# Fitting an antibody to a loop and helix of a Kazal-like domain

How does an antibody grip a surface that is part grease, part charge and part bare backbone? This site, on a Kazal-like domain-containing protein from the fish group Protacanthopterygii, centers on a loop rich in proline and phenylalanine, with acidic and basic side chains close by. A binder has to cover the nonpolar rings while satisfying the polar groups between them.

The target sequence is: MFVCILNVVSLYQRQCFPMCYNYQLPGCPFNFEPVCGSNGVTYANECVLCDTIRETRRKILIVKCGPC

The starting antibody Fv is: VH: QVQLQQSGAELVRPGASVTLSCKASGYNSTYLDIHWVKQTPVHGLEWIGTIRLGLGTTAYNQKFKGKAILTAGKSSSTAYMELRSLTSEDSAVYYCTGEYGGAIYWGQGTLVTVSA VL: DVVMTQTPLSLPVSLGDQASISCRSSQSLVNSNGNNLLHWYLQKPGQSPNLLIYKASNRASGVPDRFSGSGSGTDFTLKISRVEAEDLGVYFCSQGLQRPYTFGGGTKLEIK

The predicted pose of the binder on its target:
């Protein structure tokens, strides 16, 4: 179970790797647990963010636990 | 803005089947998960199941296996729910709902009335 | 299944009253991130449910600050500090932790 890796020394935004391995078919949970992506987009939950990563093949990190 | 537009009210006889639809628009992704929810005065809100538009995979509440069949249209923007072997217990308002971006969207509901 | 028990079933109020609604789950709703996956919806007459509170205590966009949620684990409370006419309807709690996703039986907030 991993949520975040932070570099607090750099004074940069906290950035966490989404745990996309945890989300298996058939689909995302019926759950509103929003996260803010490093691309400035709010996702309804981590699973939805992970779908976006798979679809776009872009690295998107979590910069806030909650809406942007 | 995502919109979920549901099909109109149905008046059907016991023993028949009915298919309800939920058309999603205003999203820009290959996949969208649509959840179906039954509402009755006696049981309140009950999650029926989920279908992933774009892929067609499903997960069901065990209570509704055999009663409800979830499918997706060829264009992958419409979710369908077939309710089989209808009885008066199936009279309800049925909602589709989904999460996209930073919000939750609900369809307007479809009233199904099962009457002899 | 996670059983969600709401009390009261009916809550008669006068406009301007405080209201308090309880939701209890049959098991903890805390996920591996430490979040309580307990959500509150309001269904106004003739409408679909609308999200009010997510993760026990966070107001959804556009929800007035007279609504507040609290609690953790298995015991949760929704409070309305001063009831207005547009607050009338049925309130549902829900859990998003595990399948089958389940709802409380509802609390009807109505005029005395």
């Amino acid at each position: 179970m991993f949520v975040c890796i932070l570099n607090v020394v750099s004074l940069y935004q906290r950035q966490c790797f989404p745990m996309c391995y945890n989300y298996q078919l058939p689909g995302c949970p019926f759950n509103f647990e929003p996260v803010c992506g490093s691309n400035g987009v709010t996702y309804a939950n981590e699973c939805v963010l992970c779908d976006t990563i798979r679809e776009t093949r872009r690295k998107i990190l979590i910069v806030k636990c909650g809406p942007c | 803005q995502v919109q979920l537009q549901q099909s109109g009210a149905e008046l059907v006889r016991p023993g028949a089947s009915v298919t309800l639809s939920c058309k999603a628009s205003g999203y820009n992704s290959t996949y969208l998960d649509i959840h179906w929810v039954k509402q009755t005065p006696v049981h309140g809100l009950e999650w029926i199941g989920t279908i992933r538009l774009g892929l067609g995979t499903t997960a069901y509440n065990q209570k509704f296996k055999g009663k409800a069949i979830l499918t997706a249209g060829k264009s992958s923007s419409t979710a369908y729910m077939e309710l089989r072997s209808l009885t008066s217990e199936d009279s309800a308002v049925y909602y589709c709902t989904g999460e996209y971006g930073g919000a939750i969207y609900w369809g307007q509901g479809t009233l199904v009335t099962v009457s002899a | 299944d996670v059983v969600m028990t709401q009390t009261p079933l009916s809550l008669p109020v006068s406009l301007g009253d405080q209201a308090s609604i309880s939701c209890r789950s049959s098991q903890s709703l805390v996920n591996s991130n430490g979040n309580n996956l307990l959500h509150w919806y309001l269904q106004k007459p003739g409408q679909s449910p609308n999200l009010l509170i997510y993760k026990a205590s966070n107001r959804a966009s556009g929800v007035p600050d007279r609504f507040s949620g609290s609690g953790s684990g298995t015991d949760f409370t929704l409070k309305i500090s001063r009831v207005e006419a547009e607050d009338l309807g049925v309130y549902f709690c829900s859990q998003g932790l595990q399948r089958p996703y389940t709802f409380g039986g509802g609390t009807k907030l109505e005029i005395k």

Every structure here is a prediction, and every verdict on binding comes from scoring those modelled interfaces, not from measurement.

Antibody residues carry H: for the heavy chain or L: for the light, and are numbered sequentially along each chain. Residues without a prefix belong to the target. Each mutant is made from, and compared with, the baseline, meaning the best design up to that point.

## 1. L:Y54->L

L:Y54->L is expected to hurt binding. In the starting design, this framework tyrosine rests against the target's F32, P34 and P67, the kind of ring-rich patch that suits an aromatic side chain. With leucine, the complex cannot be modelled with confidence, so there are no new contacts to read. Leucine is hydrophobic too, but it may lack the reach and flat face needed here. The tyrosine stays.

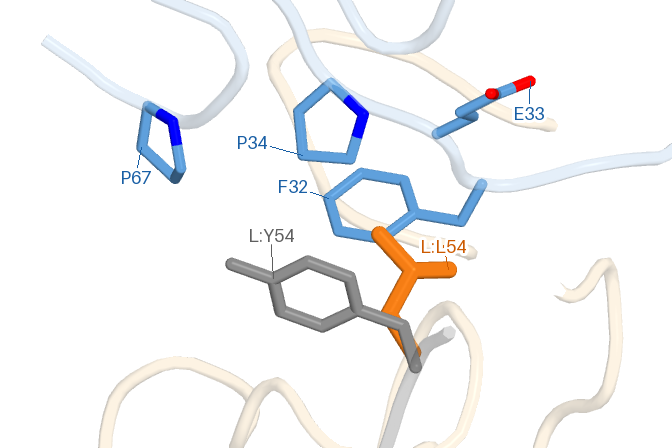
L:Y54->L laid onto the earlier design's pose near F32, P34 and P67, with the old side chain gray, the new one orange and target residues blue. Here and below, any dashes link polar atoms that lie close in one sampled model; the text counts only contacts that most of the models share.

## 2. H:E99->M

H:E99->M is predicted to boost binding by a wide margin. The CDR-H3 glutamate hydrogen-bonds to the backbone of N31, but it also lies against F30 and A44, nonpolar neighbors for a carboxylate. Methionine gives up that bond and fits against F30, N31, F32 and A44.

Elsewhere, L:Y101 gains a hydrogen bond to the F30 backbone, while H:W47 loses touch with F30. The likely benefit is a flexible, nonpolar chain filling a spot where a charge is costly to bury. This mutant becomes the baseline.

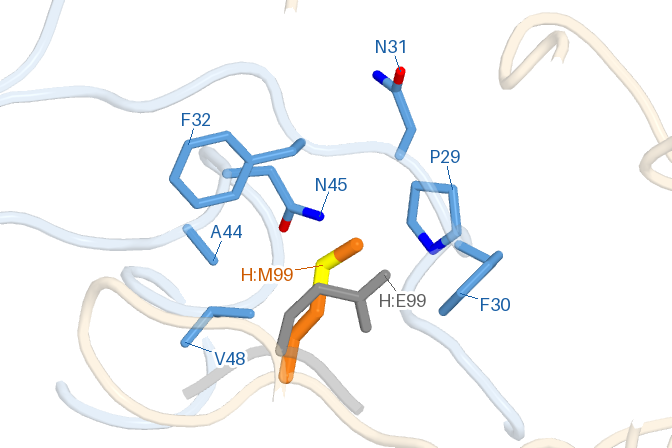
H:E99->M with target residues F30, N31, F32 and A44.

## 3. L:N35->R

The L:N35->R mutant is a poorer predicted binder. The CDR-L1 asparagine sits against E33 and hydrogen-bonds to it, and arginine replaces this with a salt bridge. However, L:L37 loses contact with E33 and H:T57 with P26. The ion pair may not repay the cost of fitting in a longer side chain, so the asparagine is kept.

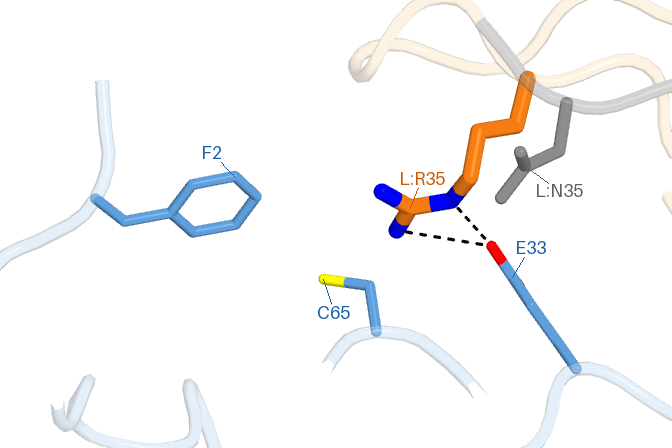
L:N35->R beside the target's E33.

## 4. H:R52->V/L:G96->L

H:R52->V/L:G96->L is far inferior by the score. The CDR-H2 arginine touches L25 and forms a salt bridge with D51, although it also lies near the positive R54. Valine makes no lasting contact with the target. In CDR-L3, leucine presses against F30 and N31, which the glycine only grazes, and L:N35 loses its close fit against E33.

Losing the salt bridge is a plausible cause, but this pair cannot apportion the damage. Neither mutation is carried forward.

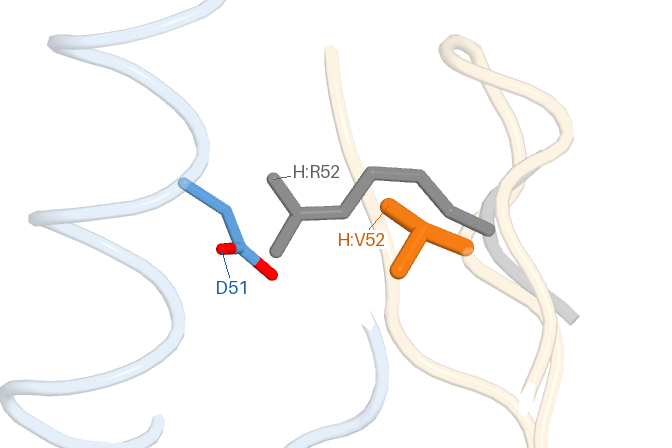
H:R52->V near the target's D51, with the old binder laid onto the new pose.

## 5. H:L55->I/H:G102->R

With H:L55->I/H:G102->R, predicted binding stays about level. Isoleucine in CDR-H2 loses the leucine's contact with L25. In CDR-H3, arginine leans on T42 in place of the glycine's backbone-to-backbone hydrogen bond to that residue, and H:D33 picks up contact with C28. The changes may be individually small or may cancel. The baseline stands.

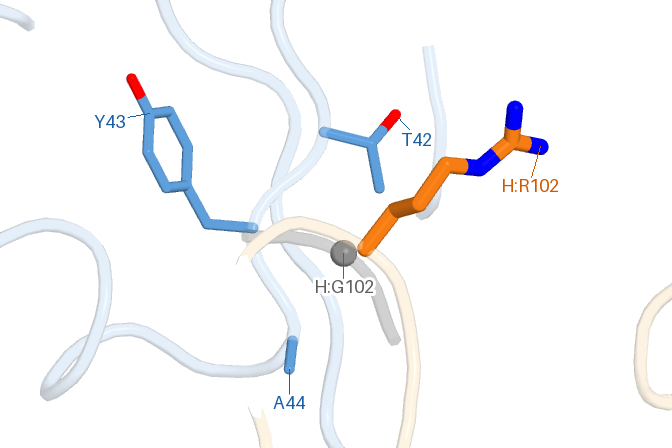
H:G102->R beside the target's T42, Y43 and A44.

## 6. L:L37->N

L:L37->N makes little difference to the score. The CDR-L1 leucine lies against N31 and E33. Asparagine lets go of E33 but stays against N31 and adds a hydrogen bond to it. At this polar edge, the two similarly sized side chains appear to offer an even trade, and the leucine remains.

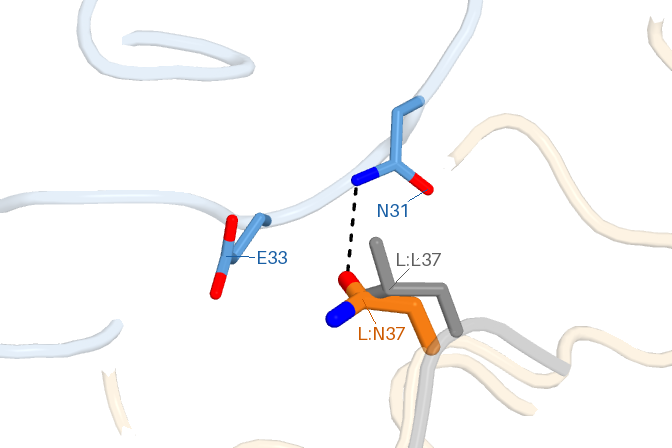
L:L37->N with target residues N31 and E33.

## 7. L:Y54->R/L:K55->R

The double mutant L:Y54->R/L:K55->R is predicted to diminish binding sharply. Locally, little seems amiss: L:R54 touches F32 and P34 as the tyrosine does, and L:R55 in CDR-L2 keeps the lysine's contact with E33 while adding P34.

Deeper in, L:H39 gains a hydrogen bond to the F32 backbone, but H:M99 loses N31 and L:Y101 loses its bond to the F30 backbone. The paired arginines may unsettle how the target loop sits. Together with mutant 1, this suggests a preference for the ring at L:Y54, though either mutation could be responsible here. Both are dropped.

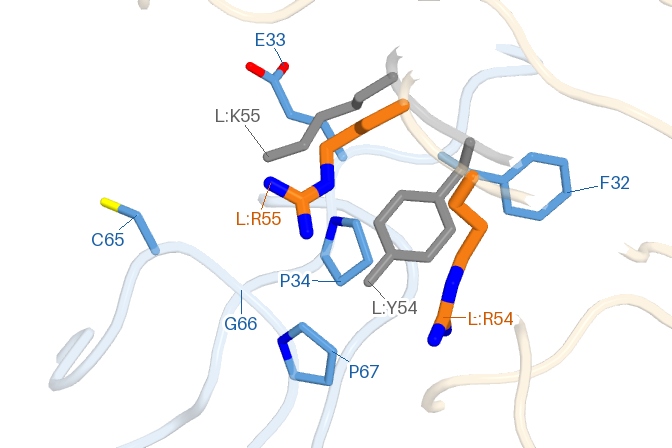
L:Y54->R/L:K55->R near the target's F32, E33 and P34.

## 8. H:D33->S

H:D33->S is expected to help. The CDR-H1 aspartate hydrogen-bonds to the backbone of C28, but holds its negative charge close to the target's D51. Serine preserves the bond, removes the like-charge pairing and nestles against G27 and C28.

Its neighbors gain as well: H:Y31 reaches R54, H:H35 bonds to the C28 backbone and H:R52 to the Y23 backbone, although L:N35 fits less closely against E33. Relieving the repulsion probably lets the heavy chain settle onto the target. The serine joins the baseline.

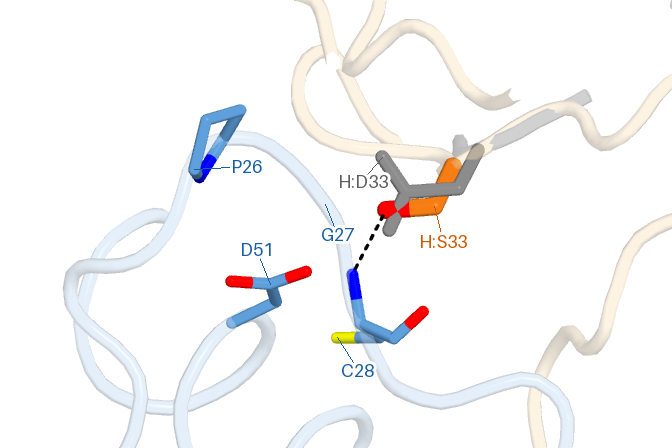
H:D33->S with the target's G27, C28 and D51.

## 9. H:H35->G

Predicted binding falls steeply with H:H35->G. This CDR-H1 histidine both hydrogen-bonds to the C28 backbone and sits against F30, whereas glycine scarcely reaches F30. The whole pose shifts. H:Y31 leaves D51, R54 and E55 for the target's T52, H:R52 bonds to that same threonine, and H:L55 meets E55.

The new contacts evidently do not compensate, which suggests that the histidine helps hold the target in register. It is retained.

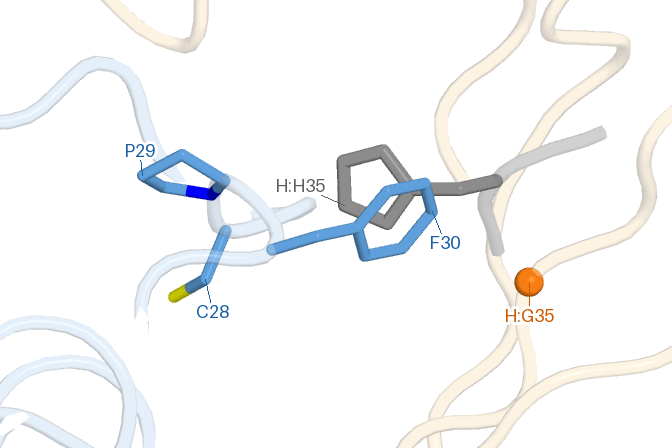
H:H35->G beside the target's C28, P29 and F30.

## 10. H:M99->Q

H:M99->Q is inferior by the score. Glutamine hydrogen-bonds to N45 and the N31 backbone and stays against A44, but abandons the methionine's contacts with F30 and F32. Added contacts from L:N33 and L:N35 to E33 do not make up the difference.

Glutamine is neutral, so removing the original glutamate's charge is probably only part of methionine's advantage. Both polar residues bond to N31, yet both trail the nonpolar one that touches both phenylalanines. Methionine stays.

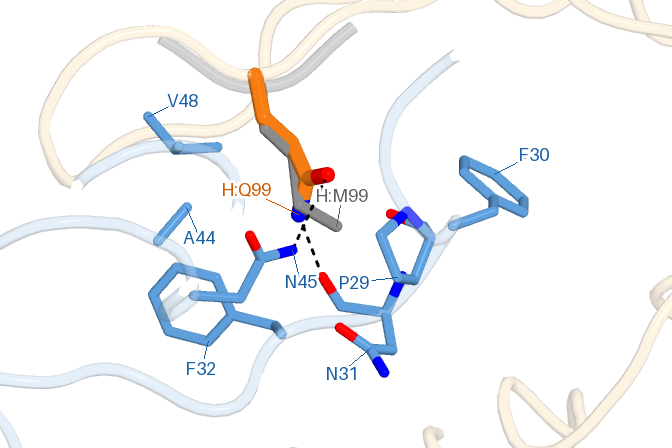
H:M99->Q among the target's F30, N31, F32, A44 and N45.

## 11. L:H39->W

L:H39->W is expected to hurt badly. The CDR-L1 histidine hydrogen-bonds to N31 and rests against F32. The tryptophan mutant yields no reliable model of the complex, so any explanation is tentative, but its larger ring system may simply not fit beside the target loop. The baseline keeps its histidine.

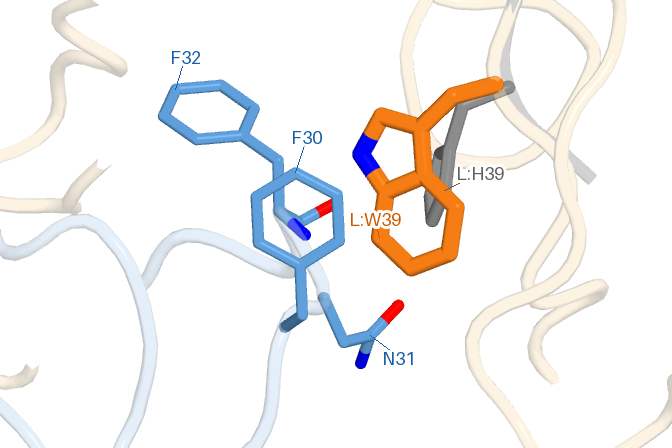
L:H39->W laid onto the earlier design's pose, near the target's F30, N31 and F32.

## 12. L:R99->Y

L:R99->Y leaves predicted binding essentially unchanged. The CDR-L3 arginine donates a hydrogen bond to the G27 backbone, while tyrosine only brushes P26 and G27. Elsewhere, L:N35 regains its close fit against E33. The arginine's bond appears dispensable, but tyrosine offers no clear gain and is not adopted.

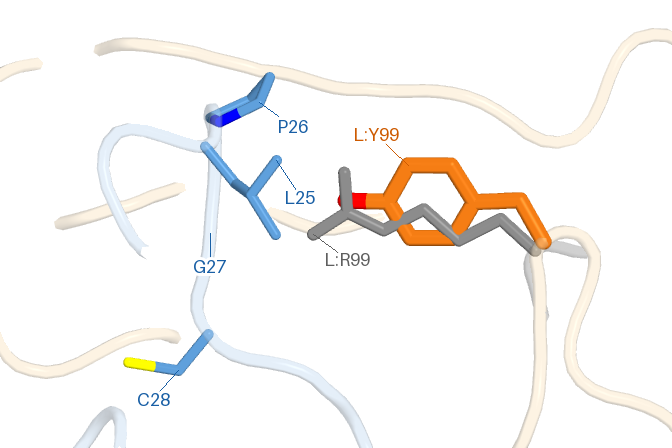
L:R99->Y near the target's P26 and G27.

## 13. H:T50->V/L:R99->E

H:T50->V/L:R99->E gives a better predicted binder. In CDR-H2, valine swaps the threonine's hydroxyl for a methyl group and turns a glancing touch on G27 into a snug one. The glutamate loses the arginine's bond to G27 and finds no regular partner on the target. L:N35 again closes against E33.

Better nonpolar contact at G27 is one possible explanation, and mutant 12 already suggests that the lost bond costs little. Neither mutation is tested alone, however, so the credit stays shared. Both enter the baseline.

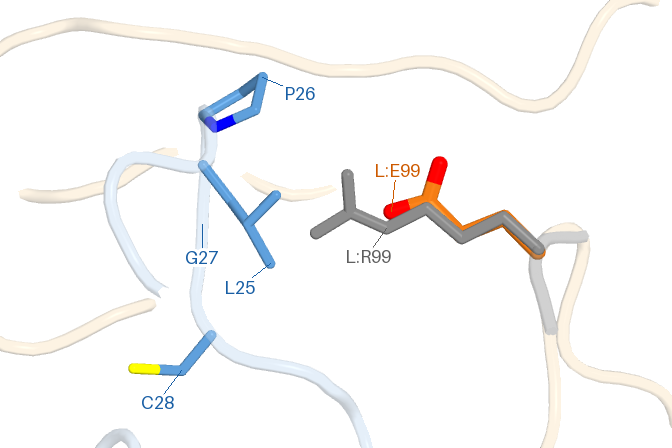
L:R99->E near the target's P26, G27 and C28.

## 14. L:G96->L

On its own, L:G96->L is predicted to diminish binding. As in mutant 4, leucine meets F30 and N31 where glycine hardly does, but here L:Y101 loses contact with P29. The extra bulk may crowd its neighbor, or CDR-L3 may need glycine's backbone freedom. This mutation could therefore account for some of mutant 4's loss, although the baseline has since changed. Glycine stays.

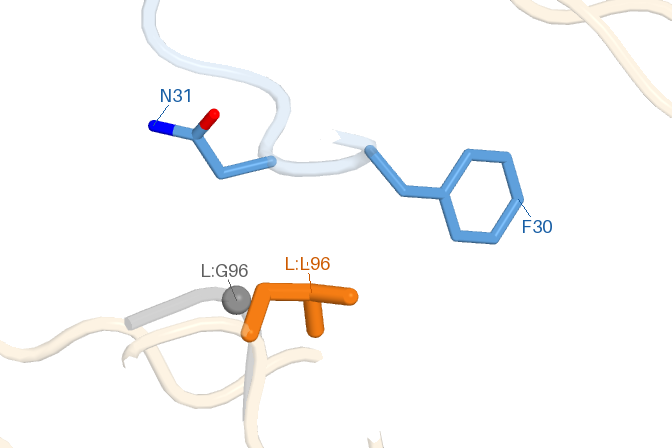
L:G96->L with target residues F30 and N31.

## 15. H:T30->V/H:T58->I

H:T30->V/H:T58->I scores about the same as the baseline. H:T30 in CDR-H1 hydrogen-bonds to E55 through both backbone and side chain, while valine only skims it. In CDR-H2, threonine and isoleucine alike lie at the fringe of P26. The contacts do not explain why losing the E55 bonds costs so little, though water may compete for them. Neither mutation is kept.

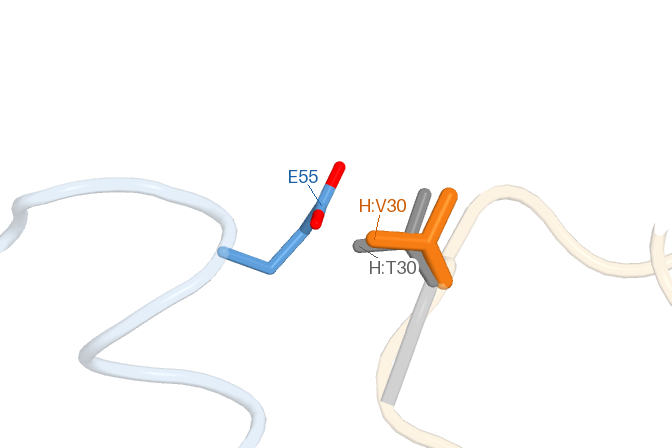
H:T30->V beside the target's E55.

## What this target wants from a binder

The best design overall is mutant 13, which carries H:D33->S/H:T50->V/H:E99->M/L:R99->E. It is far superior to the start by the score, and its interface is modelled with confidence.

Its sequence is: VH: QVQLQQSGAELVRPGASVTLSCKASGYNSTYLSIHWVKQTPVHGLEWIGVIRLGLGTTAYNQKFKGKAILTAGKSSSTAYMELRSLTSEDSAVYYCTGMYGGAIYWGQGTLVTVSA VL: DVVMTQTPLSLPVSLGDQASISCRSSQSLVNSNGNNLLHWYLQKPGQSPNLLIYKASNRASGVPDRFSGSGSGTDFTLKISRVEAEDLGVYFCSQGLQEPYTFGGGTKLEIK

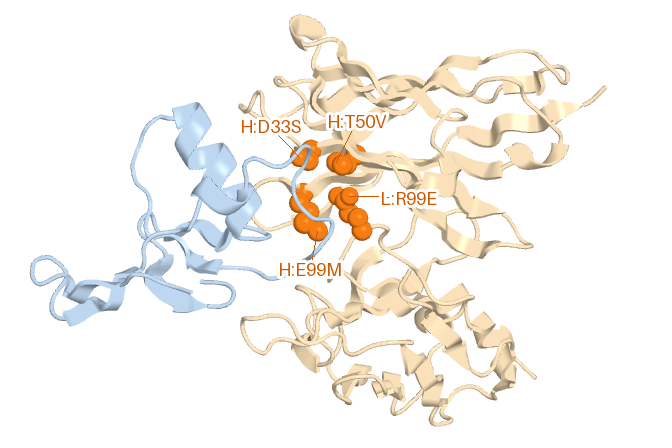
The final complex, with the target pale blue, the binder pale orange and side chains that differ from the start as orange spheres.

The predictions favor an interface built around the target's F30 and F32. They prefer a flexible, nonpolar side chain at H:M99, histidines that combine ring contact with hydrogen bonding at H:H35 and L:H39, and an aromatic ring at L:Y54 against F32 and P34.

Near D51, they favor a small, neutral hydrogen-bonding residue at H:S33 and, less certainly, the salt bridge from H:R52. At E33, the short amide of L:N35 is preferred to arginine. H:V50 and L:E99 are supported only as a pair, while L:L37, L:E99 and H:T30 occupy positions that appear to tolerate some variety.

The predictions argue against a negative charge beside D51, a polar side chain in place of H:M99, hollowing out H:H35, and added bulk at L:H39 or L:G96. On this target, an extra contact or salt bridge is not enough to raise predicted binding if it disturbs the fit around the central loop.